User: The target is a PadR family transcriptional regulator from Erysipelotrichales, possibly just one domain, and the binder is a nanobody.

Target: MAKENQFFKMEMLLLLILNDEDCYGAQLASKIKEETDGFINMKVGTLYPTIYKLQANGYISSRPAEKELQKNRIGLFYHLEPKGKELLEQLLTNYIQWVGSIDKLLKRRVSK

Starting design: QVQLVETGGGLVQPGGSLKLSCAASGSISSFSLVGWYRQAPGKQRELVATMTRDGNINSEDSVKGRFTISRDNAKNTVYLQMNSLKPEDTAVYYCNALNFRGKIRSYWGQGTQVTVSS

Co-folded model of the target and the binder:
């Protein structure tokens, strides 16, 4: 079911952001929204279950935020673990192959 | 910074063979995906073949059975063996490498011309 409709997994986007720097949860969603020009807007109901799944499997870890940030309801920063870097590589490789296949289909019709 | 340099192109008759080399200025063992692309005059660049770090190969249907991608990590070189060449294989061939480990980087070579003609 999910395999047939998945050009990308939401896990890939979260891991991609964390590959650059440790982030708190809301920051992950806002960076994805910003960097996709608003096209991808992860809601809380999708965001945190995805984070928890990644954390439960050891792909990411968390640490307490600084006291200053806790005043702004920023409780945890997330960090990409080596196991998560391996998953990100697999997800990106699969994504590039999928997109490349679809792009080939489109380019044949555009004639250029 | 990694530089990629393609060699091995040239003029060959239909049915002939060529082996392209893509020499990297650094280690290629960590590259997540390496590959060959080609661009004929007036056409868009298209995928020819790719290989993942684990050795999984994906090739365009038109070259399956004729072209083989390989790599030699000790020599930091990616290869494309081209057999049973056809005039429609005429193009500039480009080597590409993607590194998803650490900073995400894409590297391209300058290309090597392959011409298949009588």
């Amino acid at each position: 079911m999910a395999k047939e409709n998945q050009f990308f997994k939401m896990e890939m986007l979260l891991l991609l952001i964390l590959n650059d720097e440790d982030c708190y949860g809301a920051q992950l969603a806002s960076k994805i929204k910003e960097e996709t020009d608003g096209f991808i807007n992860m809601k809380v109901g999708t965001l945190y279950p995805t984070i928890y799944k990644l954390q439960a499997n050891g792909y990411i870890s968390s640490r307490p935020a600084e006291k200053e940030l806790q005043k702004n309801r920023i409780g945890l920063f997330y960090h990409l673990e080596p196991k998560g870097k391996e998953l990100l590589e697999q997800l990106l490789t699969n994504y590039i192959q999928w997109v490349g296949s679809i792009d080939k289909l489109l380019k044949r019709r555009v004639s250029k | 910074q990694v530089q990629l340099v393609e060699t091995g192109g040239g003029l060959v008759q239909p049915g002939g063979s060529l082996k392209l080399s893509c020499a990297a200025s650094g280690s290629i063992s960590s590259f997540s995906l390496v590959g060959w692309y080609r661009q004929a005059p007036g056409k868009q660049r298209e995928l020819v073949a790719t290989m993942t770090r684990d050795g999984n190969i994906n090739s365009e249907d038109s070259v399956k059975g004729r072209f083989t991608i390989s790599r030699d990590n000790a020599k930091n070189t990616v290869y494309l063996q081209m057999n049973s060449l056809k005039p429609e294989d005429t193009a500039v061939y480009y080597c590409n490498a993607l590194n998803f480990r650490g900073k995400i980087r894409s590297y391209w070579g300058q290309g090597t011309q392959v011409t298949v003609s009588s």

How does the nanobody sit?

Reply: It lies against a helical surface of the target. The structures and outcomes here are all computed, with no experimental check. Numbering is sequential along each chain, without an antibody scheme.

The target's Glu89 draws the most contacts. The binder's Ser32, in CDR1, hydrogen-bonds to it, while Arg53 in CDR2 and Arg101 in CDR3 form salt bridges with it. Also in CDR3, Phe100 rests on the target's Glu89 and Leu92, and the backbone of Gly102 hydrogen-bonds to the target's Asn19. Framework Gln44 leans on the target's Lys107. This design is the first baseline, the best so far, against which a trial is judged.

User: Does binding survive the edit of arginine 53 to lysine intact?

Reply: No, it is predicted to weaken. Arg53 pairs with the target's Glu89, whereas the lysine variant has no reliable placement. Both are positive, so arginine's longer reach and broader hydrogen-bonding group may matter. The baseline stays.

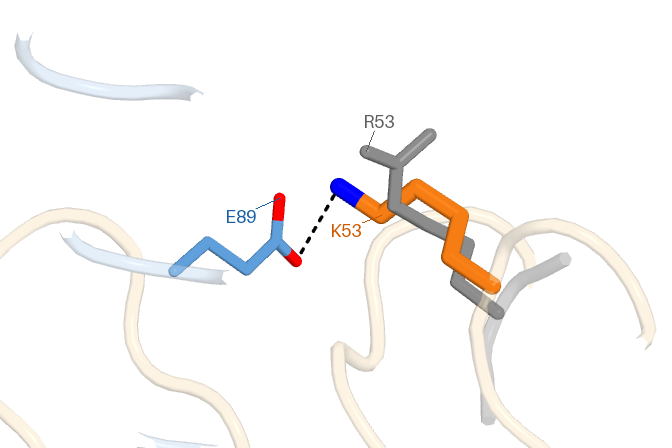
Arginine 53 to lysine beside the target's Glu89, with the old side chain gray, the new one orange and target residues blue. These views use one predicted model apiece and draw its polar contacts as dashes; the discussion ignores those that don't recur across predictions.

User: What happens to binding in the serine 106 to glutamate variant?

Reply: Predicted binding goes up, and this becomes the baseline. Neither serine nor glutamate at this CDR3 position holds a steady contact with the target, so the contacts don't explain the gain.

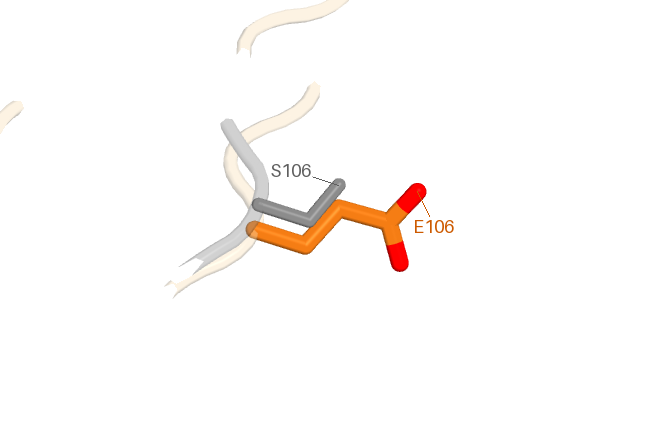
Serine 106 to glutamate, with no target residue near enough to draw.

User: Changing glycine 102 to serine would impair recognition of the target. True?

Reply: True, predicted recognition is impaired, so glycine stays. The backbone hydrogen bond to the target's Asn19 persists, and the binder's Ile104 even gains contact with the target's Leu92. The contacts offer no reason, though CDR3 may need a backbone shape that glycine adopts more easily.

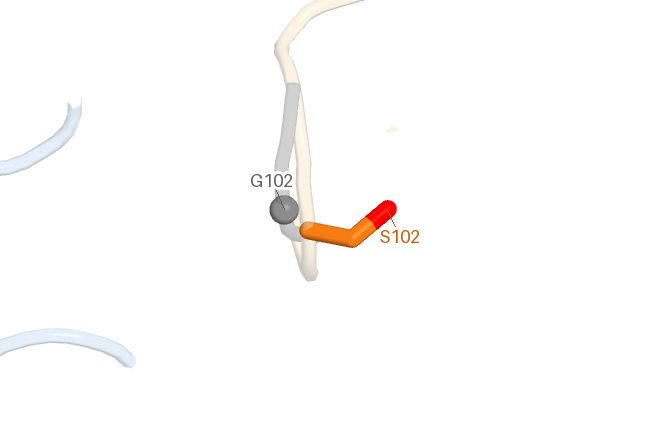
Glycine 102 to serine, with no target residue close enough to show.

User: Does binding survive serine 32 to glutamate intact?

Reply: No, it is predicted to weaken sharply, and the edit is dropped. Ser32 hydrogen-bonds to the target's Glu89 and sits against it, but the variant cannot be placed with confidence. A longer, negative side chain probably crowds and repels that glutamate.

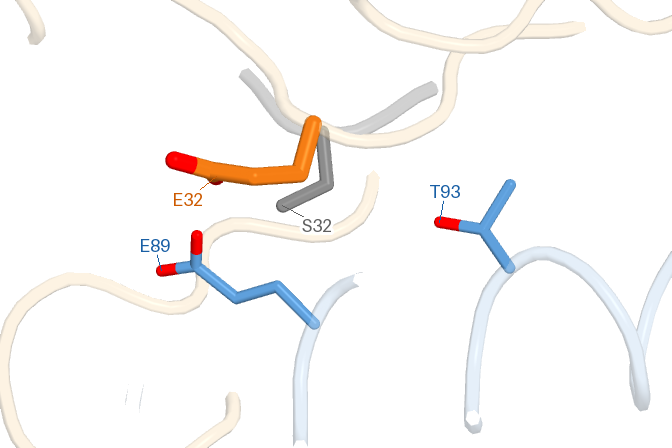
Serine 32 to glutamate, near the target's Glu89 and Thr93.

User: What happens with leucine 33 to proline together with arginine 101 to isoleucine?

Reply: Binding likely falls steeply, so neither is kept. In the baseline, CDR1's Leu33 grazes the target's Thr93 and Ile96, and Arg101 forms salt bridges with its Glu86 and Glu89. The variant's position is uncertain. Proline could distort CDR1 and isoleucine cannot pair with acids, but this trial cannot separate the two effects.

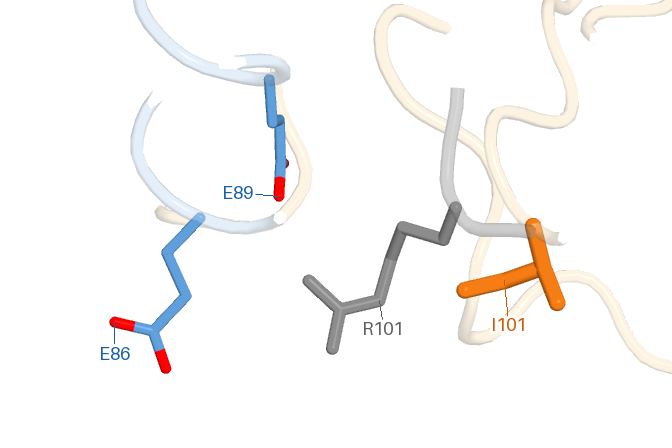
Arginine 101 to isoleucine, near the target's Glu86 and Glu89.

User: Threonine 52 to isoleucine plus phenylalanine 100 to glutamine would impair recognition. True?

Reply: True, and severely so in the prediction; both are dropped. Thr52 in CDR2 rests on the target's Thr93, and Phe100 covers its Glu89 and Leu92. No dependable arrangement emerges for the variant. Losing the aromatic ring or adding bulk at position 52 could each be responsible.

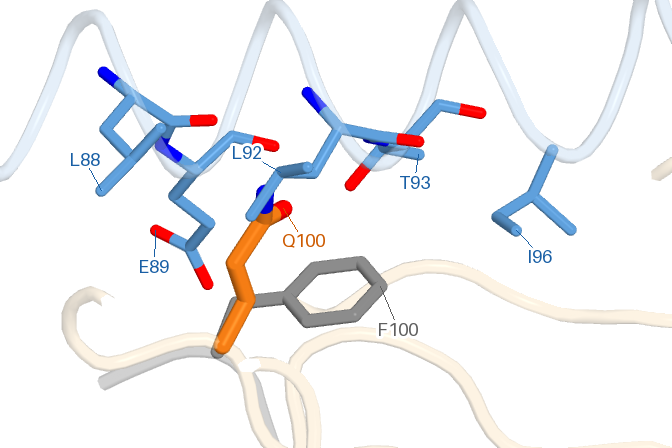
Phenylalanine 100 to glutamine, laid onto the earlier design's pose, with the target's Leu88, Glu89, Leu92, Thr93 and Ile96.

User: Does binding survive leucine 98 to valine intact?

Reply: No, a large loss is predicted, and leucine stays. Leu98 in CDR3 only just reaches the target's Ile96, and with valine the complex is poorly defined. The shorter side chain plausibly falls short of that hydrophobic neighbour.

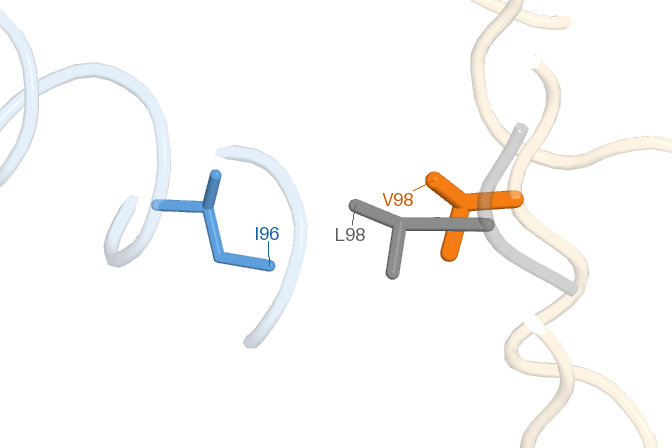
Leucine 98 to valine, beside the target's Ile96.

User: What happens to binding with leucine 33 to threonine alone?

Reply: It likely drops a long way, so the baseline holds. Leu33 lightly touches the target's Thr93 and Ile96, while the threonine variant finds no convincing fit. Even this light contact seems to depend on leucine's shape and nonpolar surface.

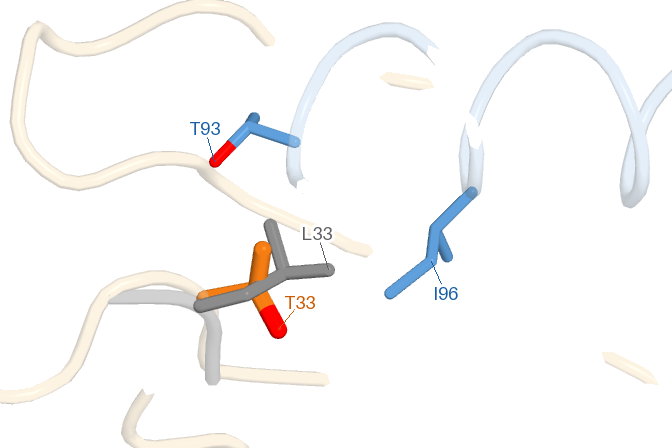
Leucine 33 to threonine, near the target's Thr93 and Ile96.

User: Arginine 101 to proline would impair recognition. True?

Reply: True, predicted recognition suffers greatly, and the edit is discarded. Arg101 bridges to the target's Glu86 and Glu89, and without it the nanobody's placement is unclear. Proline removes the charge and restricts the CDR3 backbone, and either could be costly.

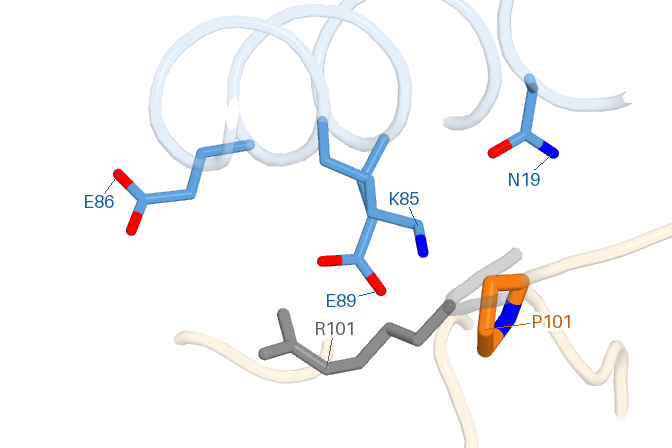
Arginine 101 to proline, with the target's Asn19, Lys85, Glu86 and Glu89.

User: Does binding survive leucine 98 to tyrosine intact?

Reply: Yes, and it is predicted to improve, making this the baseline. Tyrosine lies against the target's Ile96, which leucine merely brushes. The binder's Arg53 also settles against the target's Glu89. However, Arg53 and Arg101 lose their salt bridges to the target's Glu86, and the binder's Arg45 loses a backbone hydrogen bond with the target's Lys107. Fuller hydrophobic contact apparently outweighs those losses.

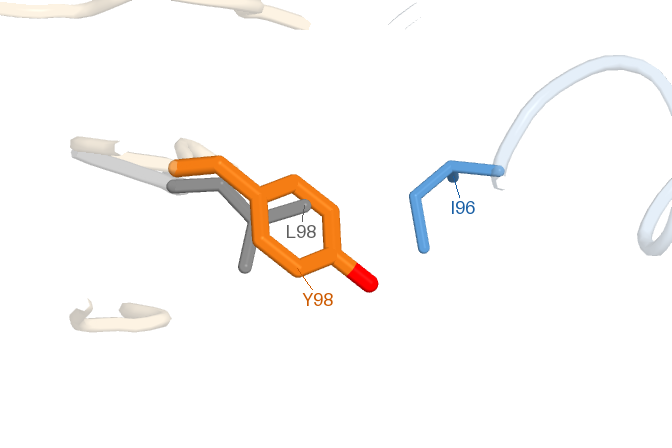
Leucine 98 to tyrosine, beside the target's Ile96.

User: What happens to binding in the arginine 101 to lysine variant?

Reply: It likely goes down, so arginine stays. Arg101 both lies along the target's Glu89 and forms a salt bridge with it. Lysine bridges to Glu86 and Glu89 but loses the close packing. In this baseline, that snug fit may be worth more than another charge pair.

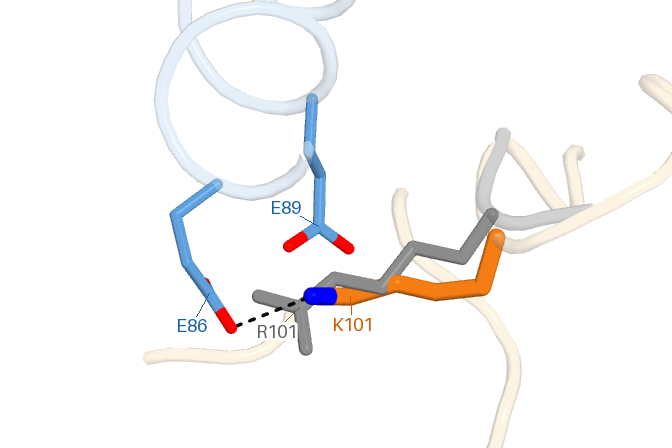
Arginine 101 to lysine, near the target's Glu86 and Glu89.

User: Tyrosine 98 to arginine would impair recognition. True?

Reply: True, according to the prediction, and tyrosine is retained. Arginine still rests on the target's Ile96, and the binder's Arg45 regains its backbone hydrogen bond with the target's Lys107, but Arg53 no longer lies against Glu89. A flat ring probably suits the nonpolar isoleucine better than a flexible, charged chain does.

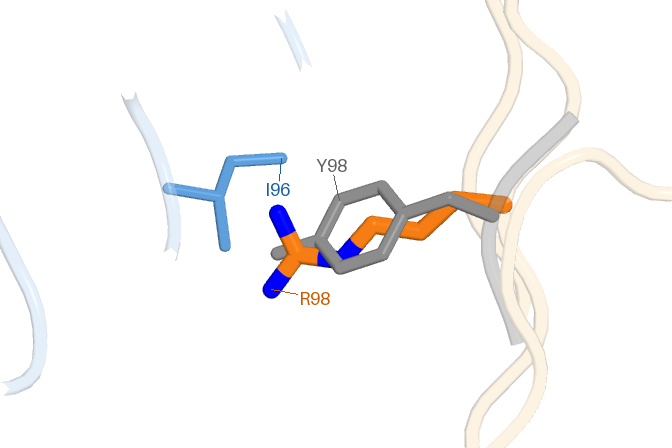
Tyrosine 98 to arginine, beside the target's Ile96.

User: Does binding survive arginine 101 to tyrosine intact?

Reply: No, it is predicted to weaken greatly, leaving the baseline unchanged. Tyrosine presses against the target's Lys85 and Glu89 and hydrogen-bonds to Glu89, but the salt bridge is gone. A neutral ring seems a poor substitute for a positive charge near this acidic patch.

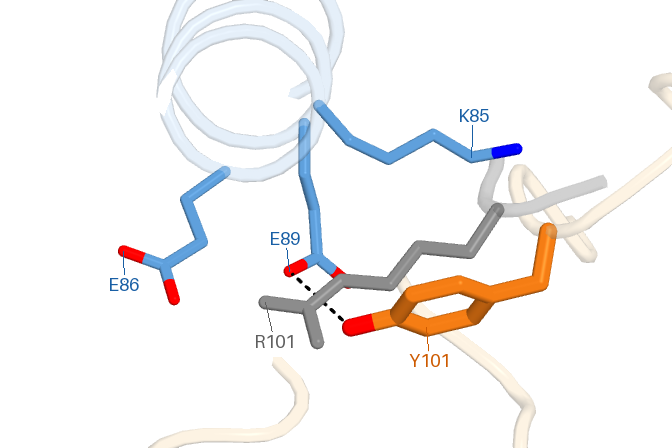
Arginine 101 to tyrosine, with the target's Lys85, Glu86 and Glu89.

User: What happens with serine 32 to glycine together with threonine 50 to serine?

Reply: Binding likely goes up, and both edits enter the baseline. Gly32 gives up serine's hydrogen bond and only skims the target's Glu89. In CDR2, Ser50 faintly touches the target's Gln97, where threonine has no steady contact. The binder's Arg101 stops packing against Glu89. Smaller residues might let the surfaces settle together better, but the contacts don't establish that, and neither edit can be credited alone.

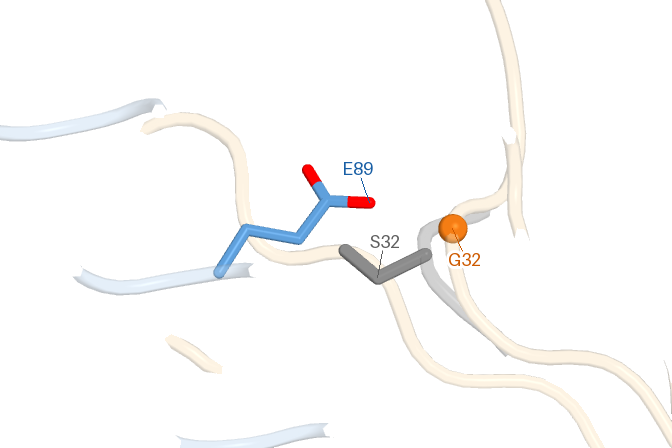
Serine 32 to glycine, beside the target's Glu89.

User: On this baseline, arginine 101 to lysine would impair recognition. True?

Reply: Not true; predicted recognition stays about steady, and arginine remains. Neither residue now has a lasting contact with the target, which may be why the same edit is tolerated this time. The binder's framework Glu60 loses a salt bridge with the target's Lys104, at no evident cost.

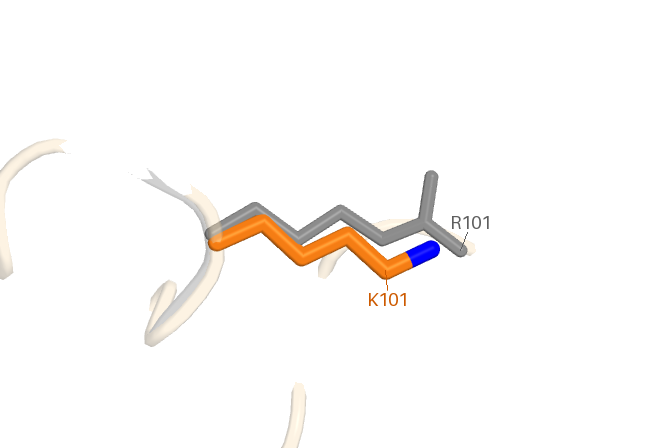
Arginine 101 to lysine, with no target residue within drawing range.

User: Does binding survive serine 30 to arginine intact?

Reply: No, the prediction is weaker binding, so serine stays. Neither residue at this CDR1 position engages the target steadily. Yet the binder's Thr52 and Arg53 lose their packing on the target's Thr93 and Glu89, respectively, suggesting that the bulky newcomer disturbs CDR2 indirectly.

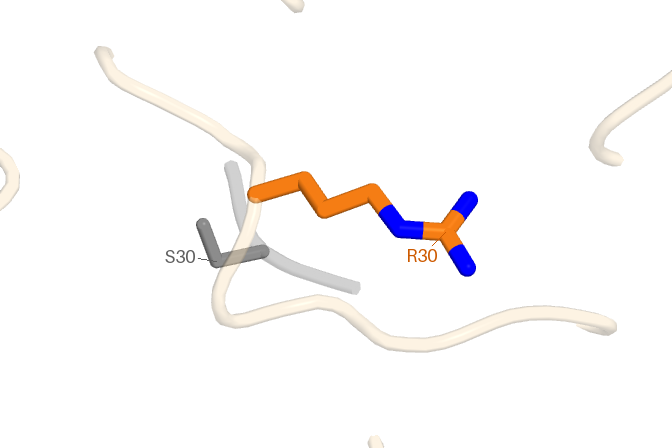
Serine 30 to arginine, with no target residue near enough to draw.

User: What happens to binding in the leucine 33 to phenylalanine variant?

Reply: It likely drops sharply, and leucine is kept. Leu33 by now sits firmly against the target's Thr93 and Ile96, while the phenylalanine variant has no trustworthy placement. With threonine also faring badly, this spot appears to need a particular size as well as nonpolar character.

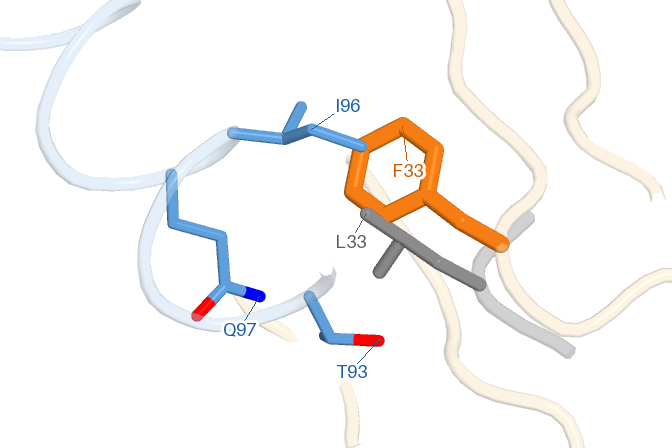
Leucine 33 to phenylalanine, near the target's Thr93, Ile96 and Gln97.

User: Asparagine 56 to serine would impair recognition. True?

Reply: Not true; recognition is predicted to stay about the same, and the baseline stands. This CDR2 position makes no steady target contact with either residue, so exchanging small polar side chains presumably changes little.

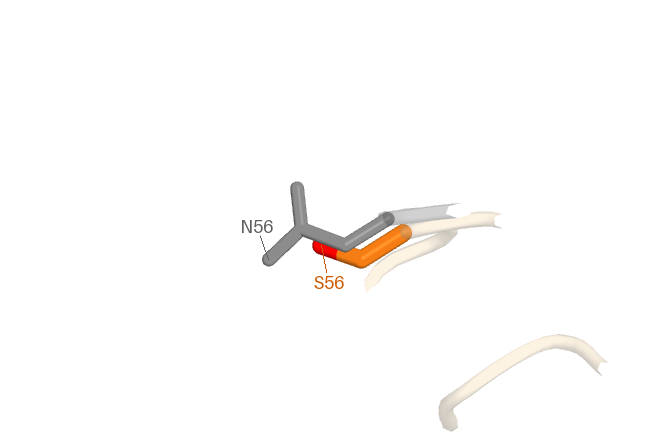
Asparagine 56 to serine, with no target residue close enough to show.

User: Does binding survive arginine 53 to lysine plus phenylalanine 100 to tyrosine intact?

Reply: No, it is predicted to weaken, and neither is adopted. Lys53 loses arginine's packing and salt bridge with the target's Glu89. Tyr100 keeps phenylalanine's contacts with the target's Glu89 and Leu92, loses Ile96, and hydrogen-bonds to Thr93's side chain and backbone. It and the binder's Gly102 also gain backbone hydrogen bonds with the target's Lys85. Lysine alone fares worse on the starting design, so it may contribute here, but tyrosine's own effect is unknown.

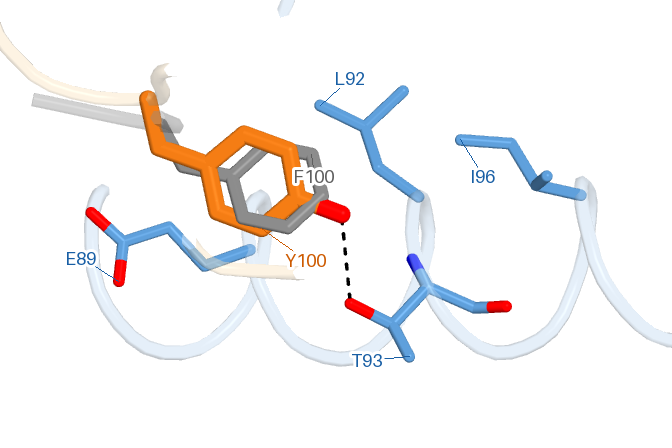
Phenylalanine 100 to tyrosine, with the target's Glu89, Leu92, Thr93 and Ile96.

User: Which design is best overall?

Reply: The one carrying serine 32 to glycine, threonine 50 to serine, leucine 98 to tyrosine and serine 106 to glutamate. Its predicted binding is far better than the starting design's, though the modelled interface is only moderately certain.

Final design: QVQLVETGGGLVQPGGSLKLSCAASGSISSFGLVGWYRQAPGKQRELVASMTRDGNINSEDSVKGRFTISRDNAKNTVYLQMNSLKPEDTAVYYCNAYNFRGKIREYWGQGTQVTVSS

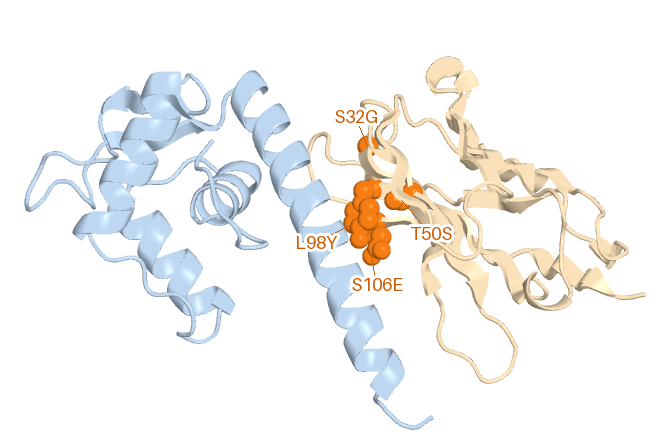
The final complex, with the target pale blue, the binder pale orange and side chains that differ from the start as orange spheres.

User: What does this target want from a binder?

Reply: The predictions favor well-fitted nonpolar cover over the target's Leu92, Thr93 and Ile96, with a positive partner for its Glu89. On the binder, that means a medium aliphatic side chain at Leu33, an aromatic ring at Tyr98, and arginine's reach and charge at position 53. Phe100 spans the patch, with Thr52 and Ile104 alongside, though none of these three is edited alone. Glycine is favored at 102, whose backbone meets the target's Asn19. Framework Gln44 and Glu60 add contacts with the target's Lys107 and Lys104.

The predictions also favor the small Gly32 and Ser50 as a pair, and Glu106 for reasons the contacts leave open. They argue against an acid at binder position 32, arginine at 30, a smaller polar residue or a ring at 33, valine or arginine at 98, and proline or tyrosine at 101. Extra salt bridges and hydrogen bonds do not reliably improve predicted binding here; a close fit along the helix appears to matter more.